Residue replacements in a nanobody against a Dermacoccus TOBE domain-containing protein

The surface that the binder covers on the TOBE domain-containing protein from Dermacoccus consists mostly of strands, with a little adjoining loop, and mixes aromatic, aliphatic, polar and charged side chains. The binder is a nanobody of 124 residues. All structures and effects on binding described here are computed, and none has been measured in a laboratory.

Target sequence: MAGHSGFIGSPAMNLFEVPIKDGKVLLGTSSIPMPTSANPKANRVTLGIRPEDLAPADEGLKVDVVMVEELGADAYVYGKTQADGEEYQVMARVDGRRPPKKGDTIFFAPKTDHIHLFDVETGERVND

Starting nanobody: QVQLQESGGGLVQAGGSLKLSCTASGLRFILYNMGWFRQIARKKREFVASIEMFDDKTNYLDSVKGRFIISRDDAKNTLYLQMNSLKPEDTAVYYCAAAPFNTLYKPGRDYDYWGQGTQVTVSS

Predicted complex (target, then binder):
Amino acid sequence: MAGHSGFIGSPAMNLFEVPIKDGKVLLGTSSIPMPTSANPKANRVTLGIRPEDLAPADEGLKVDVVMVEELGADAYVYGKTQADGEEYQVMARVDGRRPPKKGDTIFFAPKTDHIHLFDVETGERVND
Amino acid sequence: QVQLQESGGGLVQAGGSLKLSCTASGLRFILYNMGWFRQIARKKREFVASIEMFDDKTNYLDSVKGRFIISRDDAKNTLYLQMNSLKPEDTAVYYCAAAPFNTLYKPGRDYDYWGQGTQVTVSS
Repeated sequence: MAGHSGFIGSPAMNLFEVPIKDGKVLLGTSSIPMPTSANPKANRVTLGIRPEDLAPADEGLKVDVVMVEELGADAYVYGKTQADGEEYQVMARVDGRRPPKKGDTIFFAPKTDHIHLFDVETGERVND
Repeated sequence: QVQLQESGGGLVQAGGSLKLSCTASGLRFILYNMGWFRQIARKKREFVASIEMFDDKTNYLDSVKGRFIISRDDAKNTLYLQMNSLKPEDTAVYYCAAAPFNTLYKPGRDYDYWGQGTQVTVSS
């Protein structure tokens, strides 16, 4: 990752710059409680969610699927989503037996006890 | 080993056209946001155009909009820049660059891999 800021190596992580409101991080239709140990310096945060911690759901983060990579037991779903007026590239690891298809629109819910929070300006972790 | 190799540069008269290519090896090209940058003599390298992975969303430097067309062929691991209506101020070394998957990707920022460049010279 030398030479360029912002890139996170393996394992991959989805990163969203999103608002904090009333002690919650807002992602799509999801409101994720901030851990009490978190100490953000602003009303926005970089929210990190690993691909395996985005689970298919009936609501949450709406993702337009643009590519699916089938790996047998697992599949990687690559797509586009909107959060806080910004478009994001997103990746999720799902069960490979009945994966979504290119062109589908599906929802993901984050595993709220597996989130990572980083300061927007410095990139330093703010939850432990 | 990741390598990006530009080709198609050369000398062309003002008003002419040129098509640059960039062939990538050592990476899964479809999983990269691609871009073209240029360095005009004695100036900082500047963003020219980008094309995102998957949906081919494009962005252009204002001064090249409508004249330059970026495209990609994922089956051939090749990035293109069609440059039309060339002007002397387009004279520069043109660089291909690749940015891996990143949910915070923005055009023109945080590219990890770079080519060696190809010279484009536009005469009056």

Residues are numbered sequentially along each chain, without an antibody numbering scheme. The starting design has no reliably predicted position on the target. Each round makes one replacement in the best design so far and is judged against it.

The first round changes Asn102 to Gly in the binder's CDR3 loop, which is predicted to be highly beneficial for binding. A defined complex emerges, with the backbone of Gly102 hydrogen-bonded to the target's Gln89. Glycine has no side chain and permits unusual backbone angles, either of which may let the loop lie against the strand. The replacement is carried forward.

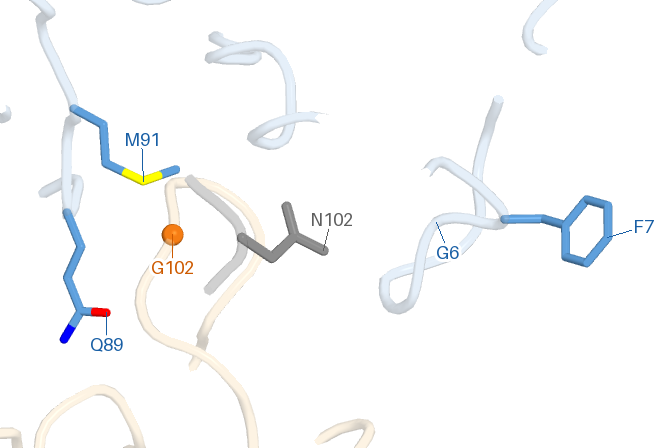
Asn102 to Gly near the target's Gly6, Phe7, Gln89 and Met91, with the old side chain in gray, the new in orange and target residues in blue. In every panel, a dashed line is a polar contact in that particular model; the text follows the consensus of the predictions, so the two can differ.

In the Tyr111 to Phe variant, also in CDR3, the binder's predicted hold is weaker. The tyrosine has no consistent target contact, and the phenylalanine only grazes the target's Met1. The binder shifts, and although its Leu104 gains packing on the target's Tyr88, Gly102 and Thr103 lose hydrogen bonds. The missing hydroxyl may help shape the loop, so Tyr111 stays.

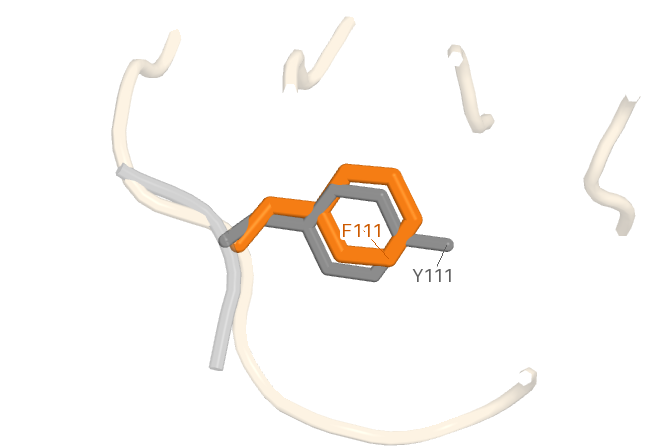
Tyr111 to Phe, with the old binder laid onto the new pose and no target residue close enough to draw.

Asp110 to Arg, next door, is likely a setback. The aspartate makes no lasting target contact, and the arginine merely brushes the target's His4. In the altered pose, the binder's Lys106 gains a salt bridge to the target's Glu17, but its Glu52 loses one to Lys80. The charge reversal appears to act indirectly and is dropped.

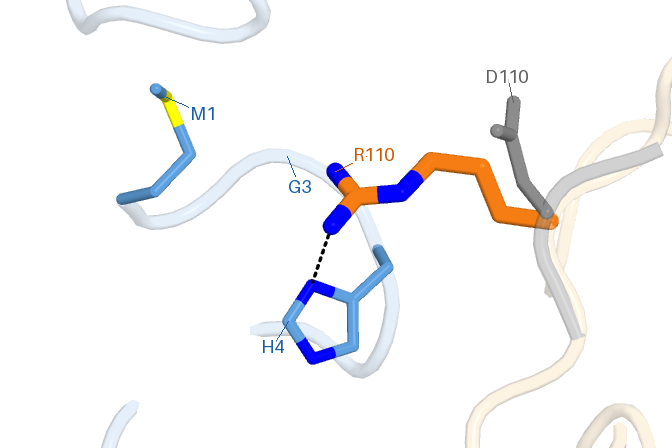
Asp110 to Arg near the target's Met1, Gly3 and His4, with the old binder laid onto the new pose.

Following Asp110 to Ala, the modelled complex is much less stable. Neither residue engages the target consistently, yet the binder moves and Gly102 and Thr103 lose hydrogen bonds. Since both removing and reversing the charge are unfavorable, the aspartate may support CDR3 from within the binder. It is retained.

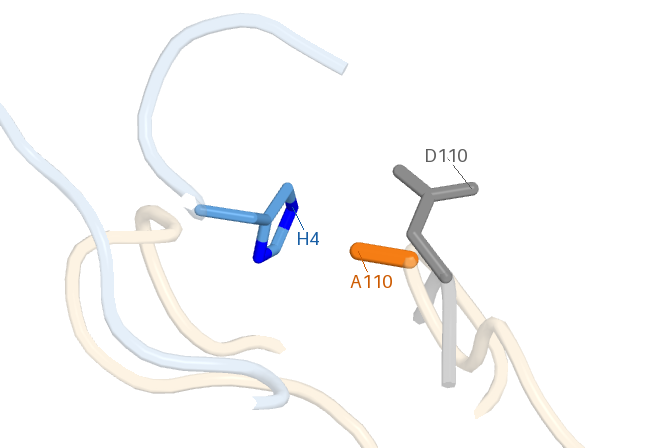
Asp110 to Ala near the target's His4.

For binding to the target, Phe101 to Gly in CDR3 is predicted to be severely detrimental. The ring lies against the target's Tyr78, Gly79, Gln89, Val90 and Met91, whereas glycine hardly reaches Gln89 and the binder is displaced. Leaving this largely nonpolar patch uncovered probably explains the loss, and Phe101 remains.

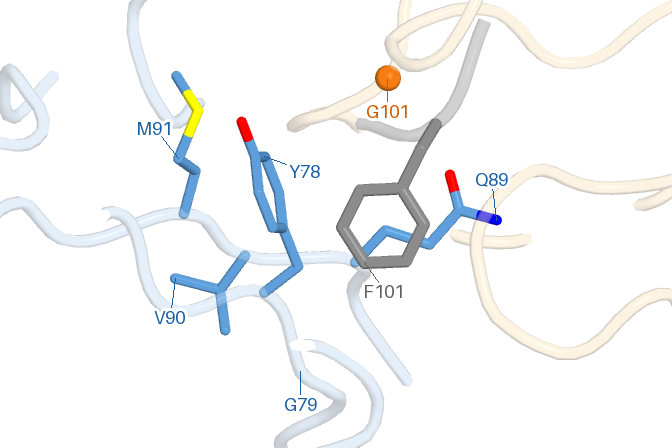
Phe101 to Gly beside the target's Tyr78, Gly79, Gln89, Val90 and Met91.

With Arg28 changed to Thr in CDR1, the binder's computed hold is far weaker. Arginine forms a salt bridge with the target's Glu69, while the short, neutral threonine only skims Gly3. New packing of the binder's Leu31 on the target's Met67 does not appear to make up for the lost charge pair, so Arg28 is kept.

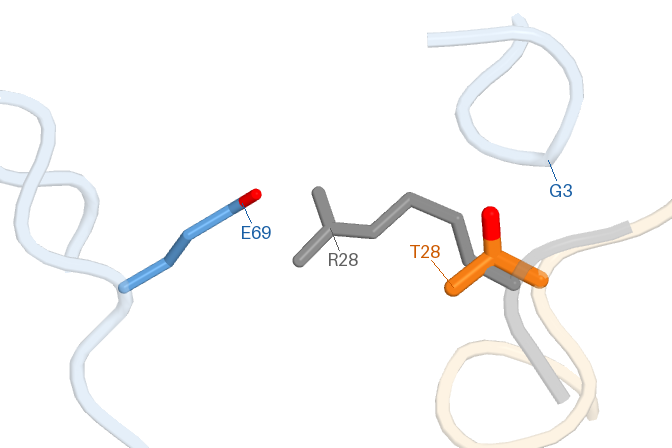
Arg28 to Thr with the target's Gly3 and Glu69.

Thr103 to Ile in CDR3 is likely a major setback. Threonine nestles against the target's Asn14, Leu15, Phe16 and Tyr88, hydrogen-bonds to the backbone of Leu15, and pairs backbone to backbone with Gln89. Isoleucine keeps only a faint touch on Gln89, and the shifted binder also loses the Gly102 bond. The site seems to need a small side chain with a hydroxyl, and the threonine stays.

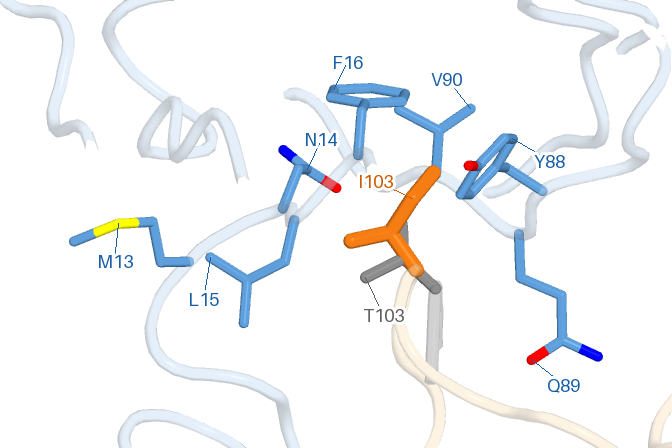
Thr103 to Ile among the target's Asn14, Leu15, Phe16, Tyr88 and Gln89.

After Asn33 to Val in CDR1, the predicted complex is much less stable. Asparagine hydrogen-bonds to the target's Gln89, which a valine side chain cannot do, and the variant has no dependable placement on the target. This polar contact may help fix the binder's orientation, and Asn33 is preserved.

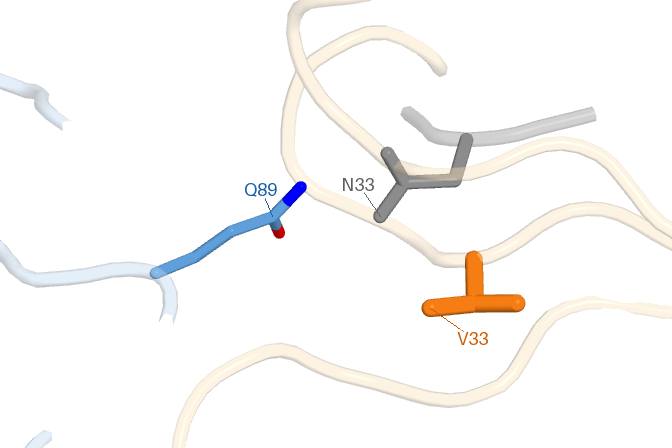
Asn33 to Val beside the target's Gln89.

For binding, Leu104 to Arg in CDR3 is predicted to be beneficial. Both residues rest on the target's Leu15, where arginine's long aliphatic stem can stand in for leucine. The contacts do not explain the gain. The variant becomes the best design so far.

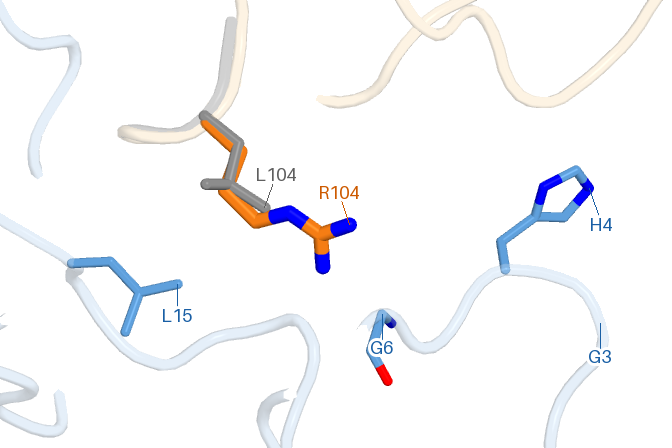
Leu104 to Arg near the target's Gly3, His4, Gly6 and Leu15.

In the Phe101 to Met variant, the binder's modelled hold is far weaker. Methionine still meets the target's Tyr78, Gln89, Val90 and Met91, but misses Gly79. The binder moves, its CDR2 contacts rearrange, and Thr103 loses its bond to the target's Leu15. Hydrophobicity alone seems insufficient where a flat, rigid ring fits, and the replacement is discarded.

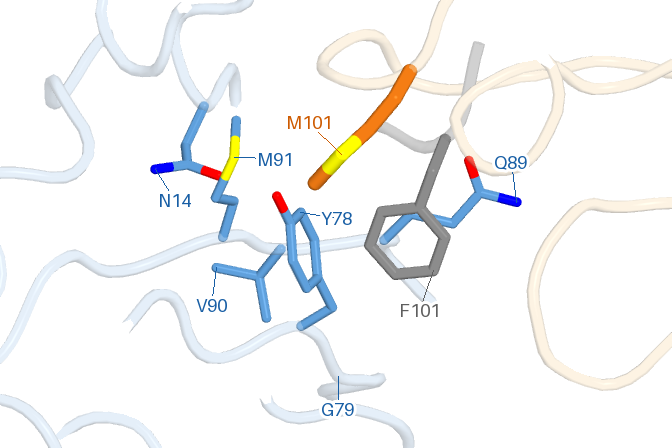
Phe101 to Met against the target's Tyr78, Gly79, Gln89, Val90 and Met91.

Gly102 to Ala is likely a large step backward. Glycine bonds to the target's Gln89 through its backbone, but with alanine, as with the original asparagine, no reliable complex is predicted. Even a methyl group may crowd the site or restrict the loop, so glycine stays.

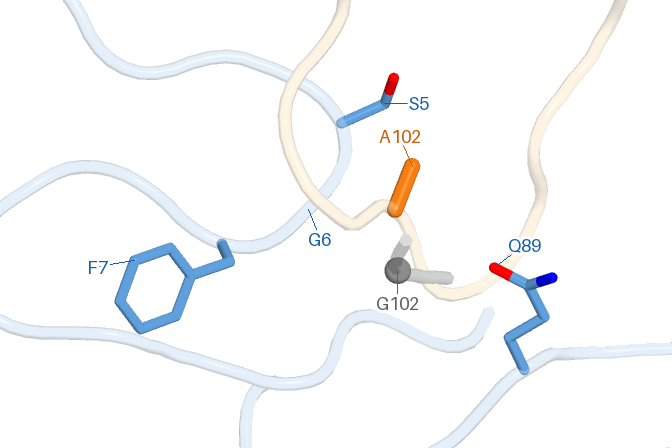
Gly102 to Ala near the target's Ser5, Gly6, Phe7 and Gln89.

Following Thr103 to Tyr, the computed complex is much less stable. The tyrosine gives up threonine's contacts around the target's Leu15 and Gln89, and instead leans on His4 and bonds to its backbone. The displaced binder gains a salt bridge from Arg104 to the target's Glu17 but loses the Gly102 bond. A hydroxyl on so large a side chain apparently cannot serve, and Thr103 is retained.

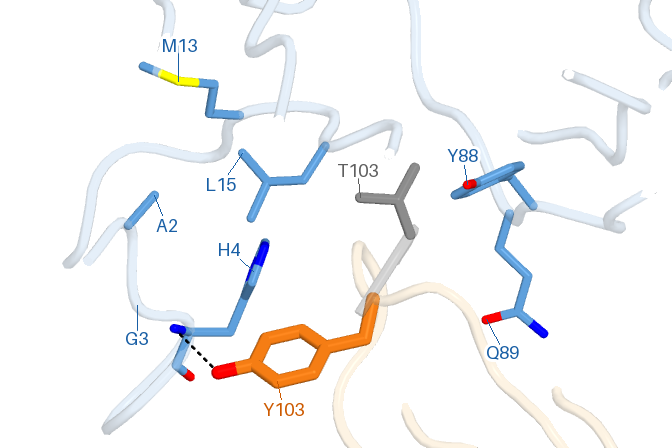
Thr103 to Tyr with the target's His4, Leu15, Tyr88 and Gln89.

Tyr105 to Leu in CDR3 is expected to be strongly detrimental to binding. The tyrosine lies against the target's Gln89, while leucine finds no regular partner. As the binder shifts, its Glu52 also loses a hydrogen bond to Gln89. The broad ring probably helps enclose that glutamine, and it is kept.

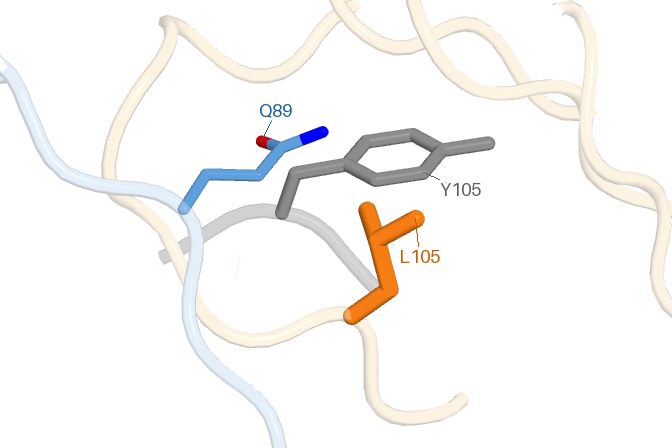
Tyr105 to Leu beside the target's Gln89.

In the Gly102 to Gln variant, the binder's predicted hold is far weaker. The backbone bond to the target's Gln89 gives way to glancing contacts with His4 and Gln89, and the shift pulls the binder's Phe101 off the target's Tyr78. Asparagine, alanine and glutamine all fare much worse than glycine, suggesting that a side chain itself is the obstacle. Gly102 remains.

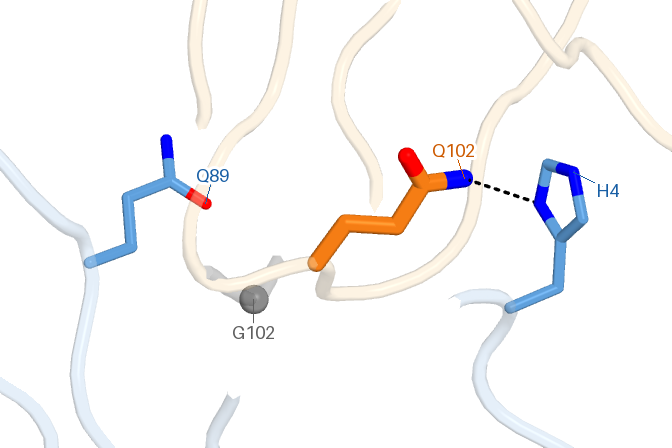
Gly102 to Gln near the target's His4 and Gln89.

Met53 to Pro in CDR2 is likely a large improvement. Methionine lies on the target's Met67 and Tyr78, whereas proline scarcely meets Gln89. However, the binder's Phe54 now packs on Tyr78, Phe101 reaches Val66, and Asp55 takes over from Asp56 in a salt bridge with the target's Lys80. Proline may hold CDR2 in a shape that presents its neighbors well. The Phe54 and Asp55 contacts also arise in several unfavorable variants, so they probably help only while CDR3 stays seated. The replacement is adopted.

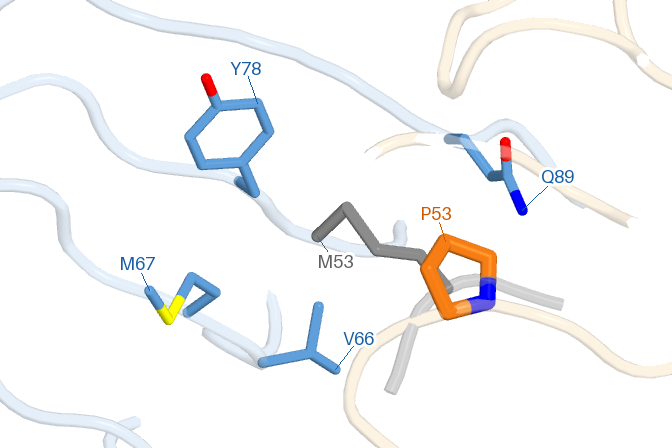
Met53 to Pro near the target's Val66, Met67, Tyr78 and Gln89.

The best design overall combines Asn102 to Gly, Leu104 to Arg and Met53 to Pro. It is predicted to bind far better than the starting nanobody, with a confidently modelled interface.

Final nanobody: QVQLQESGGGLVQAGGSLKLSCTASGLRFILYNMGWFRQIARKKREFVASIEPFDDKTNYLDSVKGRFIISRDDAKNTLYLQMNSLKPEDTAVYYCAAAPFGTRYKPGRDYDYWGQGTQVTVSS

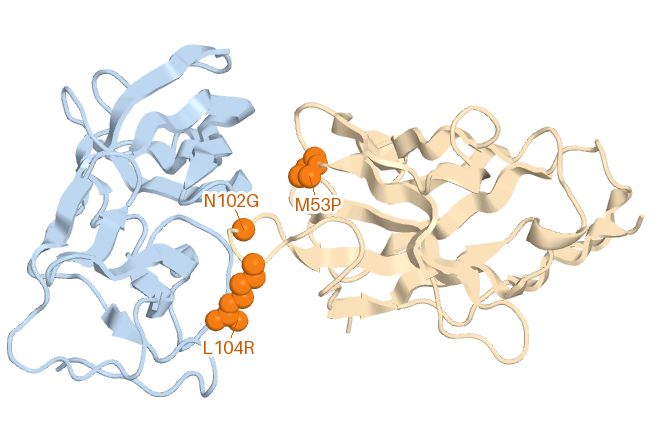
The whole final complex, with the target in pale blue, the binder in pale orange and the side chains that differ from the start as orange spheres.

On this target, the predictions favor a binder that surrounds Gln89. CDR3 carries much of the interface, with an aromatic ring at 101 over the target's Tyr78 and Met91, glycine at 102, a small hydroxyl-bearing threonine at 103 beside the target's Leu15, and tyrosine at 105. Asn33 adds a hydrogen bond to Gln89. Arginine is preferred to leucine at 104, and proline to methionine at 53, where the neighboring Phe54 covers the target's Val66, Met67 and Tyr78. Around this core, the binder's Arg28 pairs with the target's Glu69, its Glu52 and Asp55 with Lys80, and its Lys57 with Glu87, though of these only Arg28 is tested by replacement.

The predictions disfavor any side chain at 102, bulk at 103, loss of the rings at 101 and 105, and removal of the charge at 28 or the amide at 33. They also favor leaving Asp110 and Tyr111 alone, even though neither makes steady contact with the target.